# Binding a Fic/DOC family protein from Methanomethylovorans

Target: MYIVTADNIKDIHDEVIANSGGSPGVLIIGTLEHISFECNRKQRAFVKAAVALHGVVTMHPFFDGNKRTGLAIAYVILRSHGYELQAEEEDIIDFLLQVACYKVDLKGVEEWFRKSTVRA

Starting binder: SKLSEETKEIVAKALKKAEDSLEIAGYAIEIAKKKGEDSSEIESIKAKLKEQMEKLIENVKSEEAKTGEEEIIGLIIELLKLVLELLEKIANQ

In silico complex, binder last:
């Protein structure tokens, strides 16, 4: 996924909710549009994925499933650029909570992807 | 929903705080169970918080005239009281 649209993020959220449960729906569409716009200003895979993950997790554009969606969209971006995320489930959960609590900024997310991915 | 963008942003912040607190509670419950400690109070507050989140979400999605900004703000306040109660209980575990 080289071009990130609000509809792409929404479709990924629909799949996340369908597969793992939670309340569906977009709370703030303008936030999705903002995240999409900021993502498309970045060309490097790790920066683009970091903007998507950090934006969705911290801005909460959906009623539910924002952490799962942020991870899912970042995974899709990384995969389309030839990277595979390799991290233990507990490390991923802890990382997402740290992002949500503002313990990890955009540069920190980019660095975490660099340490946690391999070329596929 | 008939809610302003400003109110939707407040809802988003409240739901995010509740979700984060539920996840912290999940860890606290898991740790307590591994130690053989009682986690039932945390579990009870966690369940009430989930229920209040669903109530807030349902009311934000509603198009009925009764679901106005004043009512949504009240639901947010009740949600945040449960967040504080949950986090206080976890801190004392």
């Amino acid at each position: 996924m080289y071009i990130v649209t609000a509809d792409n993020i929404k479709d990924i959220h629909d799949e996340v909710i369908a597969n793992s449960g939670g309340s569906p729906g977009v709370l703030i569409i303008g936030t999705l549009e903002h995240i999409s716009f900021e993502c498309n200003r970045k060309q490097r895979a790790f920066v683009k994925a970091a903007v998507a993950l950090h934006g969705v997790v911290t801005m909460h554009p959906f009623f539910d499933g924002n952490k799962r969606t942020g991870l899912a969209i970042a995974y899709v971006i990384l995969r389309s650029h030839g990277y595979e995320l390799q991290a233990e489930e507990e490390d991923i959960i802890d990382f997402l909570l740290q992002v949500a609590c503002y313990k990890v900024d955009l540069k920190g997310v980019e660095e975490w992807f660099r340490k946690s991915t391999v070329r596929a | 929903s008939k809610l302003s963008e400003e109110t939707k942003e407040i809802v988003a912040k409240a739901l995010k705080k509740a979700e984060d607190s539920l996840e912290i509670a999940g860890y606290a419950i898991e740790i307590a169970k591994k130690k053989g400690e009682d986690s039932s109070e945390i579990e009870s507050i966690k369940a009430k918080l989930k229920e209040q989140m669903e109530k807030l979400i349902e009311n934000v999605k509603s198009e009925e005239a009764k679901t106005g900004e004043e009512e949504i703000i009240g639901l947010i306040i009740e949600l945040l009281k449960l967040v504080l109660e949950l986090l206080e209980k976890i801190a004392n575990q």

All structures and outcomes here come from prediction, with no affinity measured.

## The first helix

Problem: The first mutant puts glutamate in place of the binder's Ala12, arginine in place of Lys16 and isoleucine in place of Glu23. On the target, Ala12 grazes Leu27, Ile28, Met59 and His60; Lys16 lies against Thr58, His60, Ala100 and Tyr102; and Glu23 pairs with Lys67. How does it fare?

Solution: It scores far below the parent sequence, the best design so far. No reliable complex is predicted, and no single substitution can be blamed.

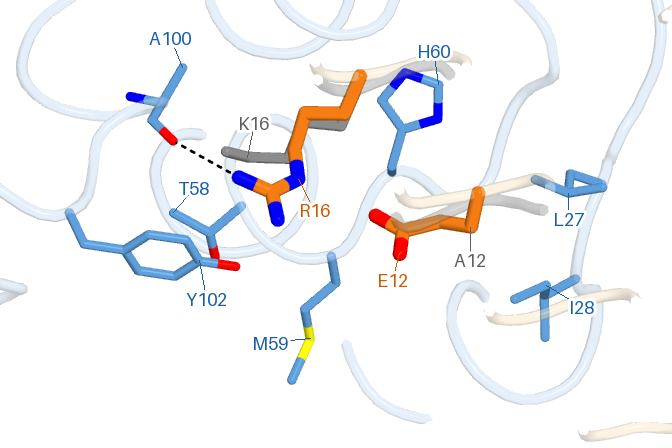
Arg16 and Glu12 near the target's Ile28, His60 and Ala100, with old side chains gray, new ones orange and target residues blue. Dashes in these pictures mark polar contacts in a single prediction; the discussion ignores those that don't recur across predictions.

Problem: What follows from aspartate in place of Glu5, leucine in place of Glu19 and arginine in place of Glu30? Glu5 brushes the target's Ile28, Glu19 hydrogen-bonds to its His60, and Glu30 makes no lasting contact.

Solution: Computed binding drops sharply, leaving the binder's placement uncertain. Leucine's inability to keep that hydrogen bond is one possible cause.

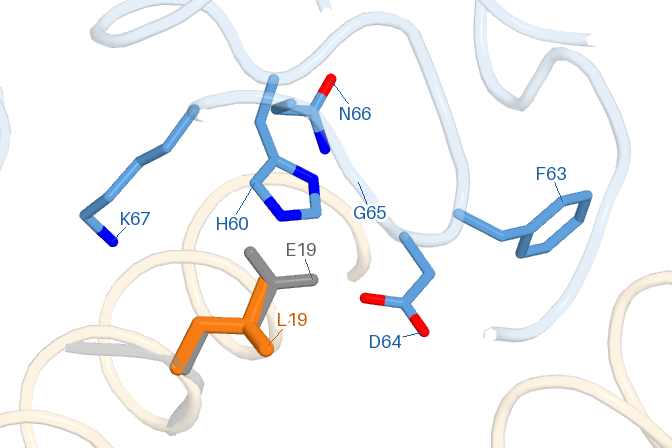
Leu19, overlaid on the parent's pose, near the target's His60 and Asp64.

Problem: The binder's Leu15 rests against the target's His60. What does serine in place of Leu15 do?

Solution: It is predicted to impair binding severely, and no dependable pose emerges. Small, polar serine probably cannot cover the histidine ring as leucine does.

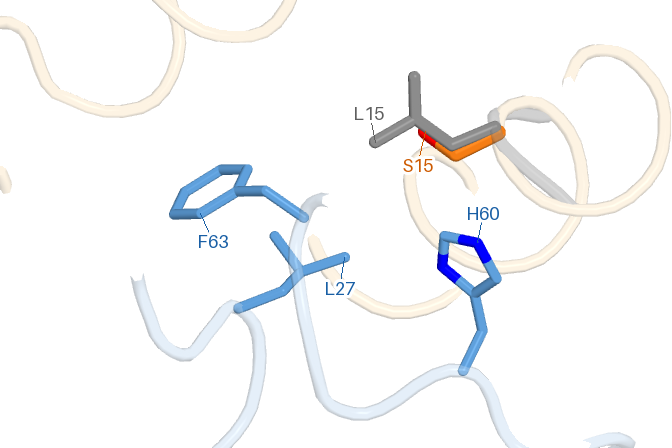
Serine at position 15 with the target's Leu27, His60 and Phe63.

## Small and large nonpolar side chains

Problem: Val60, on the binder's second helix, meets the target's Phe63. Does alanine in place of Val60 matter?

Solution: The mutant scores level with the parent sequence, which stays. Alanine scarcely reaches the ring, suggesting that this contact contributes little.

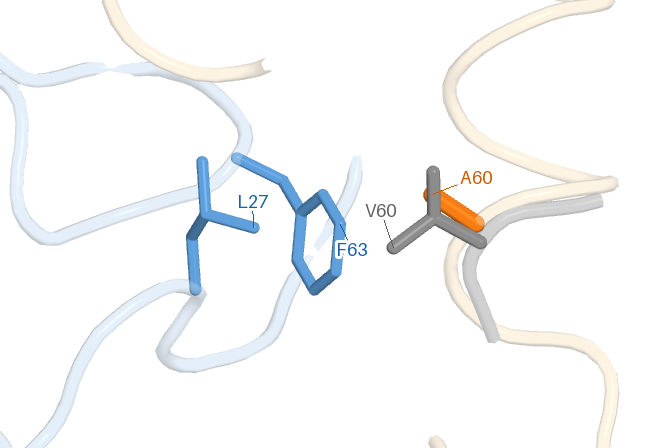
Alanine at binder position 60 with the target's Leu27 and Phe63.

Problem: Ala12 only skims the target's Leu27, Ile28, Met59 and His60. What about leucine in place of Ala12?

Solution: This mutant is far inferior by the score and has no trustworthy pose. A branched side chain may fit poorly here, though no contacts are available to confirm that.

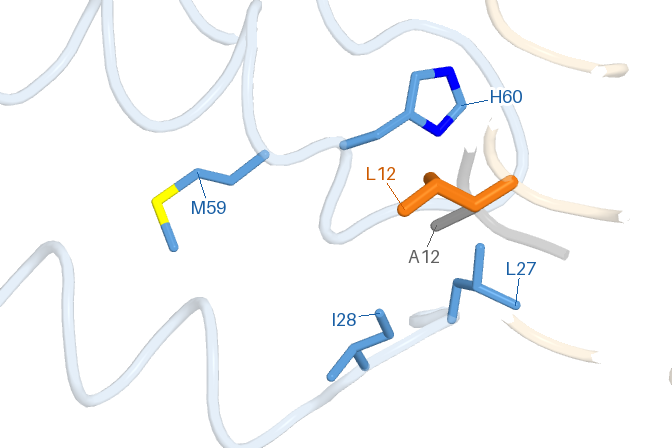
Leucine at position 12 with the target's Leu27, Ile28, Met59 and His60.

## Around the target's Asp64 and Lys67

Problem: Glu23 lies against the target's Lys67 and forms a salt bridge with it. What happens with aspartate in place of Glu23?

Solution: Computed binding goes up, and this becomes the parent sequence. The salt bridge remains without the packing; the shorter acid may hold its charge in position with less flexibility.

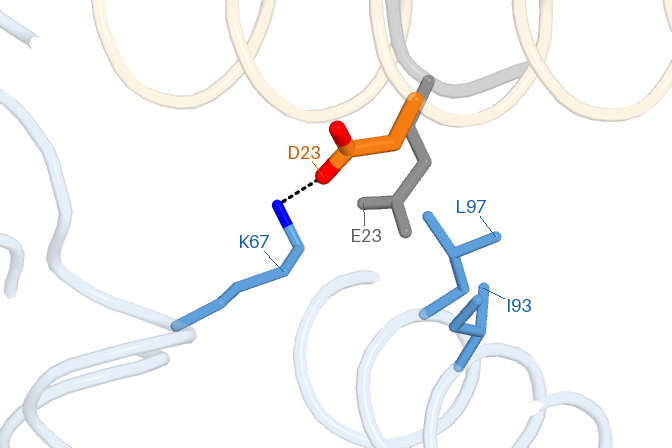
Aspartate at position 23 with the target's Lys67, Ile93 and Leu97.

Problem: Glu19 now hydrogen-bonds to the target's His60 and Gly65 backbone, close to the like charge of its Asp64. How does aspartate in place of Glu19 compare?

Solution: It scores above the parent sequence and is kept. Asp19 gives up those hydrogen bonds and stays near the target's Asp64, but gains a salt bridge to its Lys67, a plausible source of the advantage.

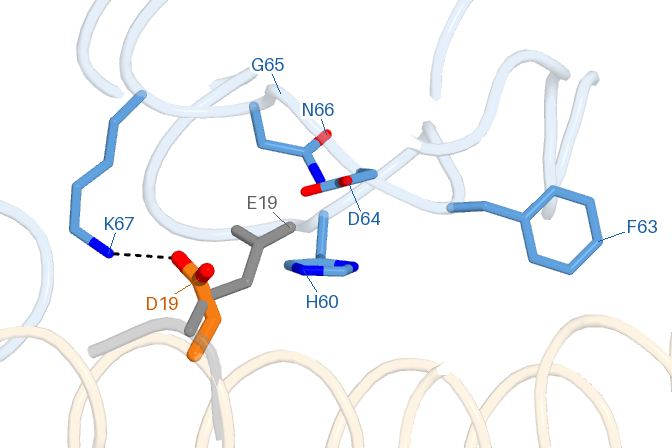
Aspartate at position 19 with the target's His60, Asp64 and Lys67.

Problem: Take phenylalanine in place of Glu5, valine in place of Asp20 and asparagine in place of Ile57. On the target, Glu5 brushes Ile28, Asp20 pairs with Lys67, and Ile57 contacts Ser23 and Phe63. What results?

Solution: The mutant scores far below its parent. Phe5 gains packing against the target's Ile28, and Val20 against its Leu97 and Cys101, while Asn57 retains only its Phe63. The lost salt bridge may outweigh the new packing, but the substitutions cannot be separated.

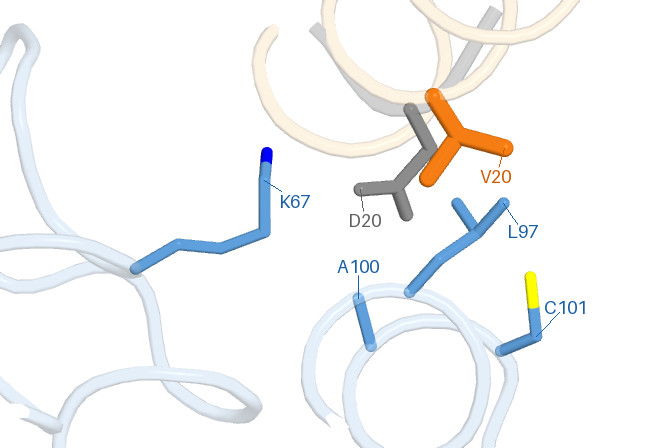
Valine at position 20 with the target's Lys67, Leu97 and Cys101.

Problem: Met53, on the second helix, has no persistent target contact. What does lysine in place of Met53 bring?

Solution: It is predicted to improve binding and is carried forward. Lys53 forms a salt bridge with the target's Asp64, probably offsetting the repulsion felt by the binder's Asp19. That aspartate also trades the target's Lys67 for a hydrogen bond to its His60.

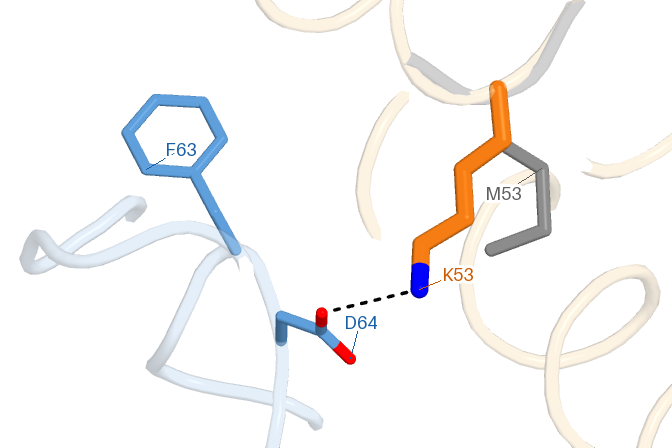
Lysine at position 53 with the target's Phe63 and Asp64.

## Along both helices

Problem: Lys61 hydrogen-bonds to the backbone of the target's Pro24 and leans on its Phe63. How does glutamine in place of Lys61 fare?

Solution: Computed binding is essentially unchanged, so the parent sequence stands. Glutamine makes the same contacts, suggesting that the charge is dispensable.

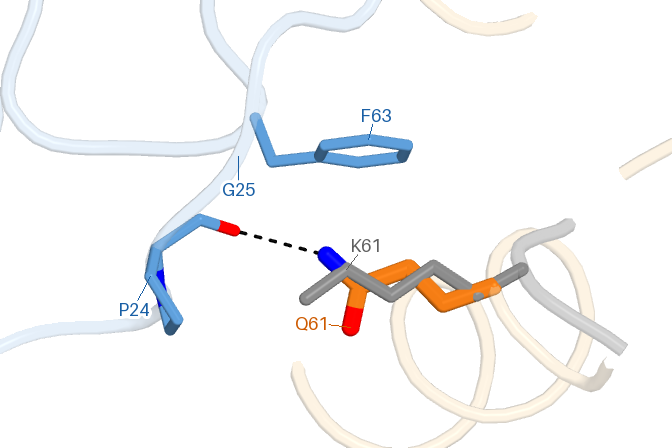
Glutamine at position 61 with the target's Pro24, Gly25 and Phe63.

Problem: Consider glutamate in place of Lys16, lysine in place of Asp20 and isoleucine in place of Tyr27. On the target, Lys16 contacts Thr58 and His60 and hydrogen-bonds to the Ala100 backbone, Asp20 pairs with Lys67, and Tyr27 grazes Glu90. What is the effect?

Solution: Computed binding goes down steeply. Glu16 loses its hydrogen bond and close packing, Lys20 meets the target's Cys101 without a salt bridge, and Ile27 brushes its Leu97. The charge reversals are the likeliest causes, though neither is tested alone.

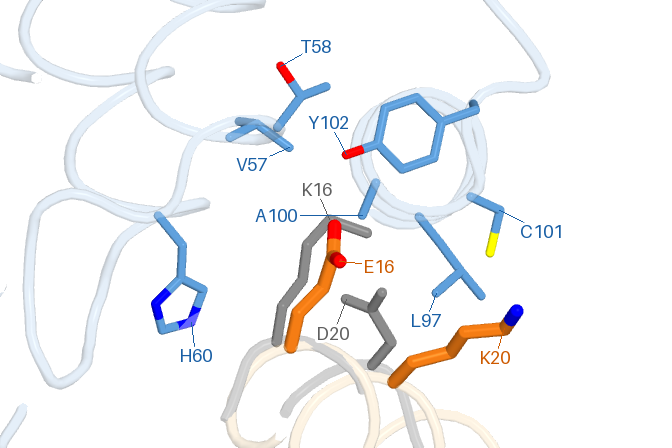
Glu16 and Lys20 with the target's Thr58, His60, Ala100 and Cys101.

Problem: Ile31 makes no regular contact with the target. Does lysine in place of Ile31 change anything?

Solution: The mutant scores about the same and is not kept. Lysine finds no partner either, which probably explains the tie.

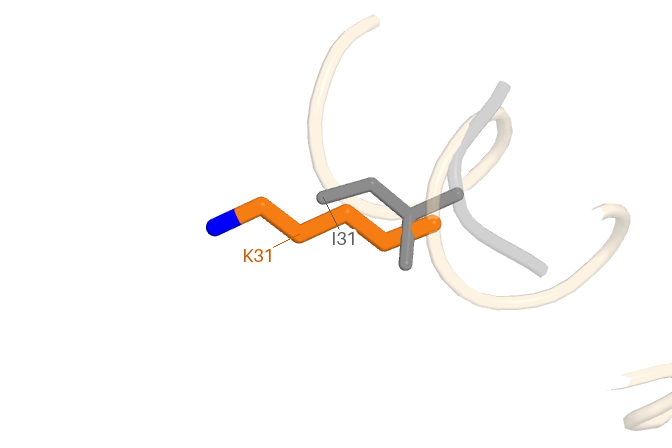
Lysine at position 31, with no target residue close enough to draw.

Problem: Try aspartate in place of Ala12, arginine in place of Leu15 and valine in place of Ile24. Ala12 and Leu15 adjoin the target's His60, and Ile24 lightly touches its Leu97. Where does this mutant land?

Solution: It lands far below the parent sequence, without a credible complex. Losing Leu15 may contribute, as the serine mutant suggests.

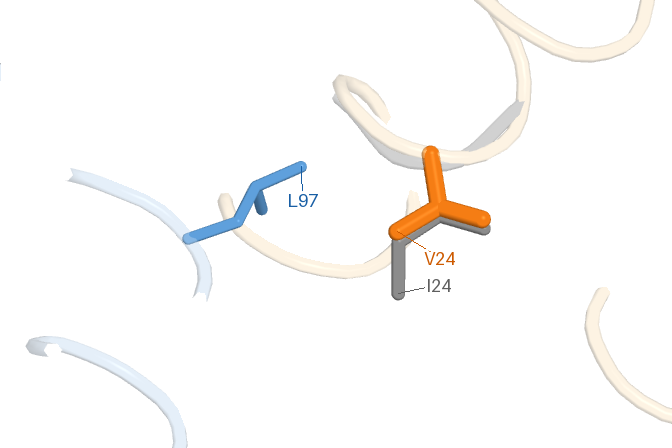
Val24, overlaid on the parent's pose, near the target's Leu97.

Problem: What comes of glutamate in place of Lys8, proline in place of Asp19 and leucine in place of Tyr27? These binder residues meet the target's Ile28, His60 and, faintly, Glu90, respectively.

Solution: The set is predicted to impair binding greatly, and docking is uncertain. Proline is one suspect, since it disrupts helices and cannot keep aspartate's hydrogen bond.

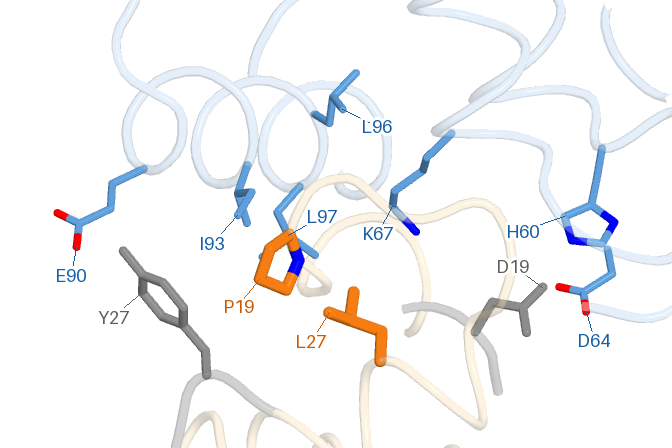
Pro19 and Leu27, overlaid on the parent's pose, near the target's His60, Lys67 and Leu97.

Problem: Next come glutamine in place of Glu9, isoleucine in place of Tyr27 and glutamine in place of Lys61. On the target, Glu9 skims Ile28, Tyr27 skims Glu90, and Lys61 engages Pro24 and Phe63. How do they perform together?

Solution: The mutant is superior by the score and becomes the parent sequence. Gln9 takes over from Lys8 against the target's Ile28, Ile27 brushes its Ile93 and Leu97, and Gln61 preserves lysine's contacts. Gln61 was neutral alone, so the gain may involve Gln9, Ile27 or the combination.

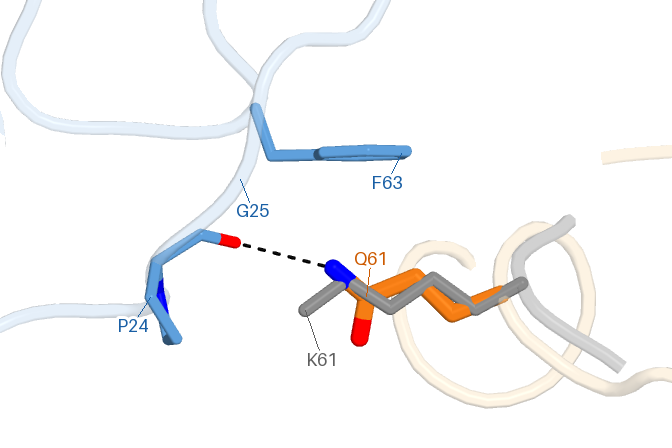
Glutamine at position 61 with the target's Pro24, Gly25 and Phe63.

## Around the target's His60

Problem: Ala12 still sits loosely beside the target's Leu27, Ile28, Met59 and His60. What does arginine in place of Ala12 do?

Solution: It ties with the parent sequence, which is retained. Arg12 lies against the target's Leu27 and His60 and hydrogen-bonds to its Met59 backbone, but the binder's Lys8, Gln9 and Leu15 lose packing, perhaps cancelling the benefit. Size alone therefore seems not to explain the leucine result.

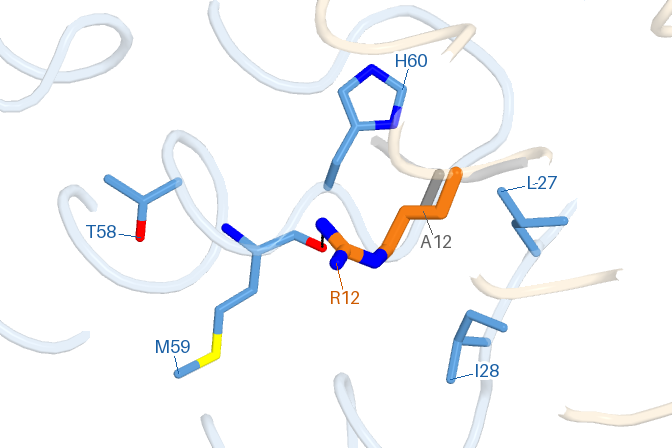
Arginine at position 12 with the target's Leu27, Met59 and His60.

Problem: What about arginine in place of Lys16, asparagine in place of Asp23 and tyrosine in place of Gln61? On the target, Lys16 and Gln61 hydrogen-bond to the Ala100 and Pro24 backbones, respectively, and Asp23 pairs with Lys67.

Solution: Computed binding falls far, with no convincing pose. Asparagine cannot form the salt bridge, and arginine may misfit the lysine's site, but the cause remains unresolved.

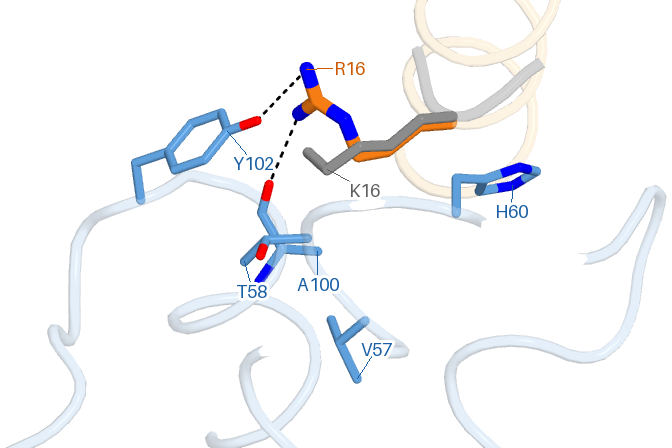
Arginine at position 16 with the target's Thr58, His60 and Ala100.

## What the target wants

The best design carries Gln9, Asp19, Asp23, Ile27, Lys53 and Gln61. It scores far above the start, with a confidently predicted interface.

Its sequence: SKLSEETKQIVAKALKKADDSLDIAGIAIEIAKKKGEDSSEIESIKAKLKEQKEKLIENVQSEEAKTGEEEIIGLIIELLKLVLELLEKIANQ

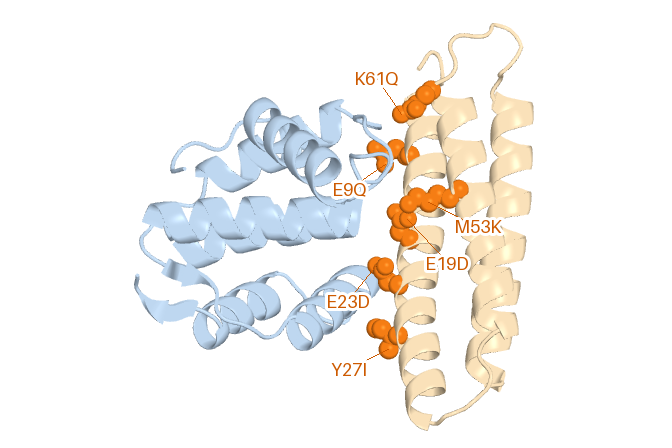
The final complex, with the target pale blue, the binder pale orange and side chains differing from the start as orange spheres.

The predictions favor complementary charges: aspartates at binder positions 20 and 23 for the target's Lys67, and lysine at 53 for its Asp64. Aspartate is also preferred to glutamate at 19, beside the target's His60. Around that histidine they favor keeping the binder's Leu15 and Lys16, although position 16 was only changed alongside others.

The binder's Ile57 and Gln61 cover the target's Phe63, with lysine serving equally at 61 and alanine tolerated at 60. Its Lys8, Gln9 and Val11 meet the target's Leu27 and Ile28.

The predictions argue against serine at 15 and leucine at 12, where alanine suffices. Less certainly, since the evidence comes from combined substitutions, they discourage replacing Lys16 or removing the negative charge at 19, 20 or 23.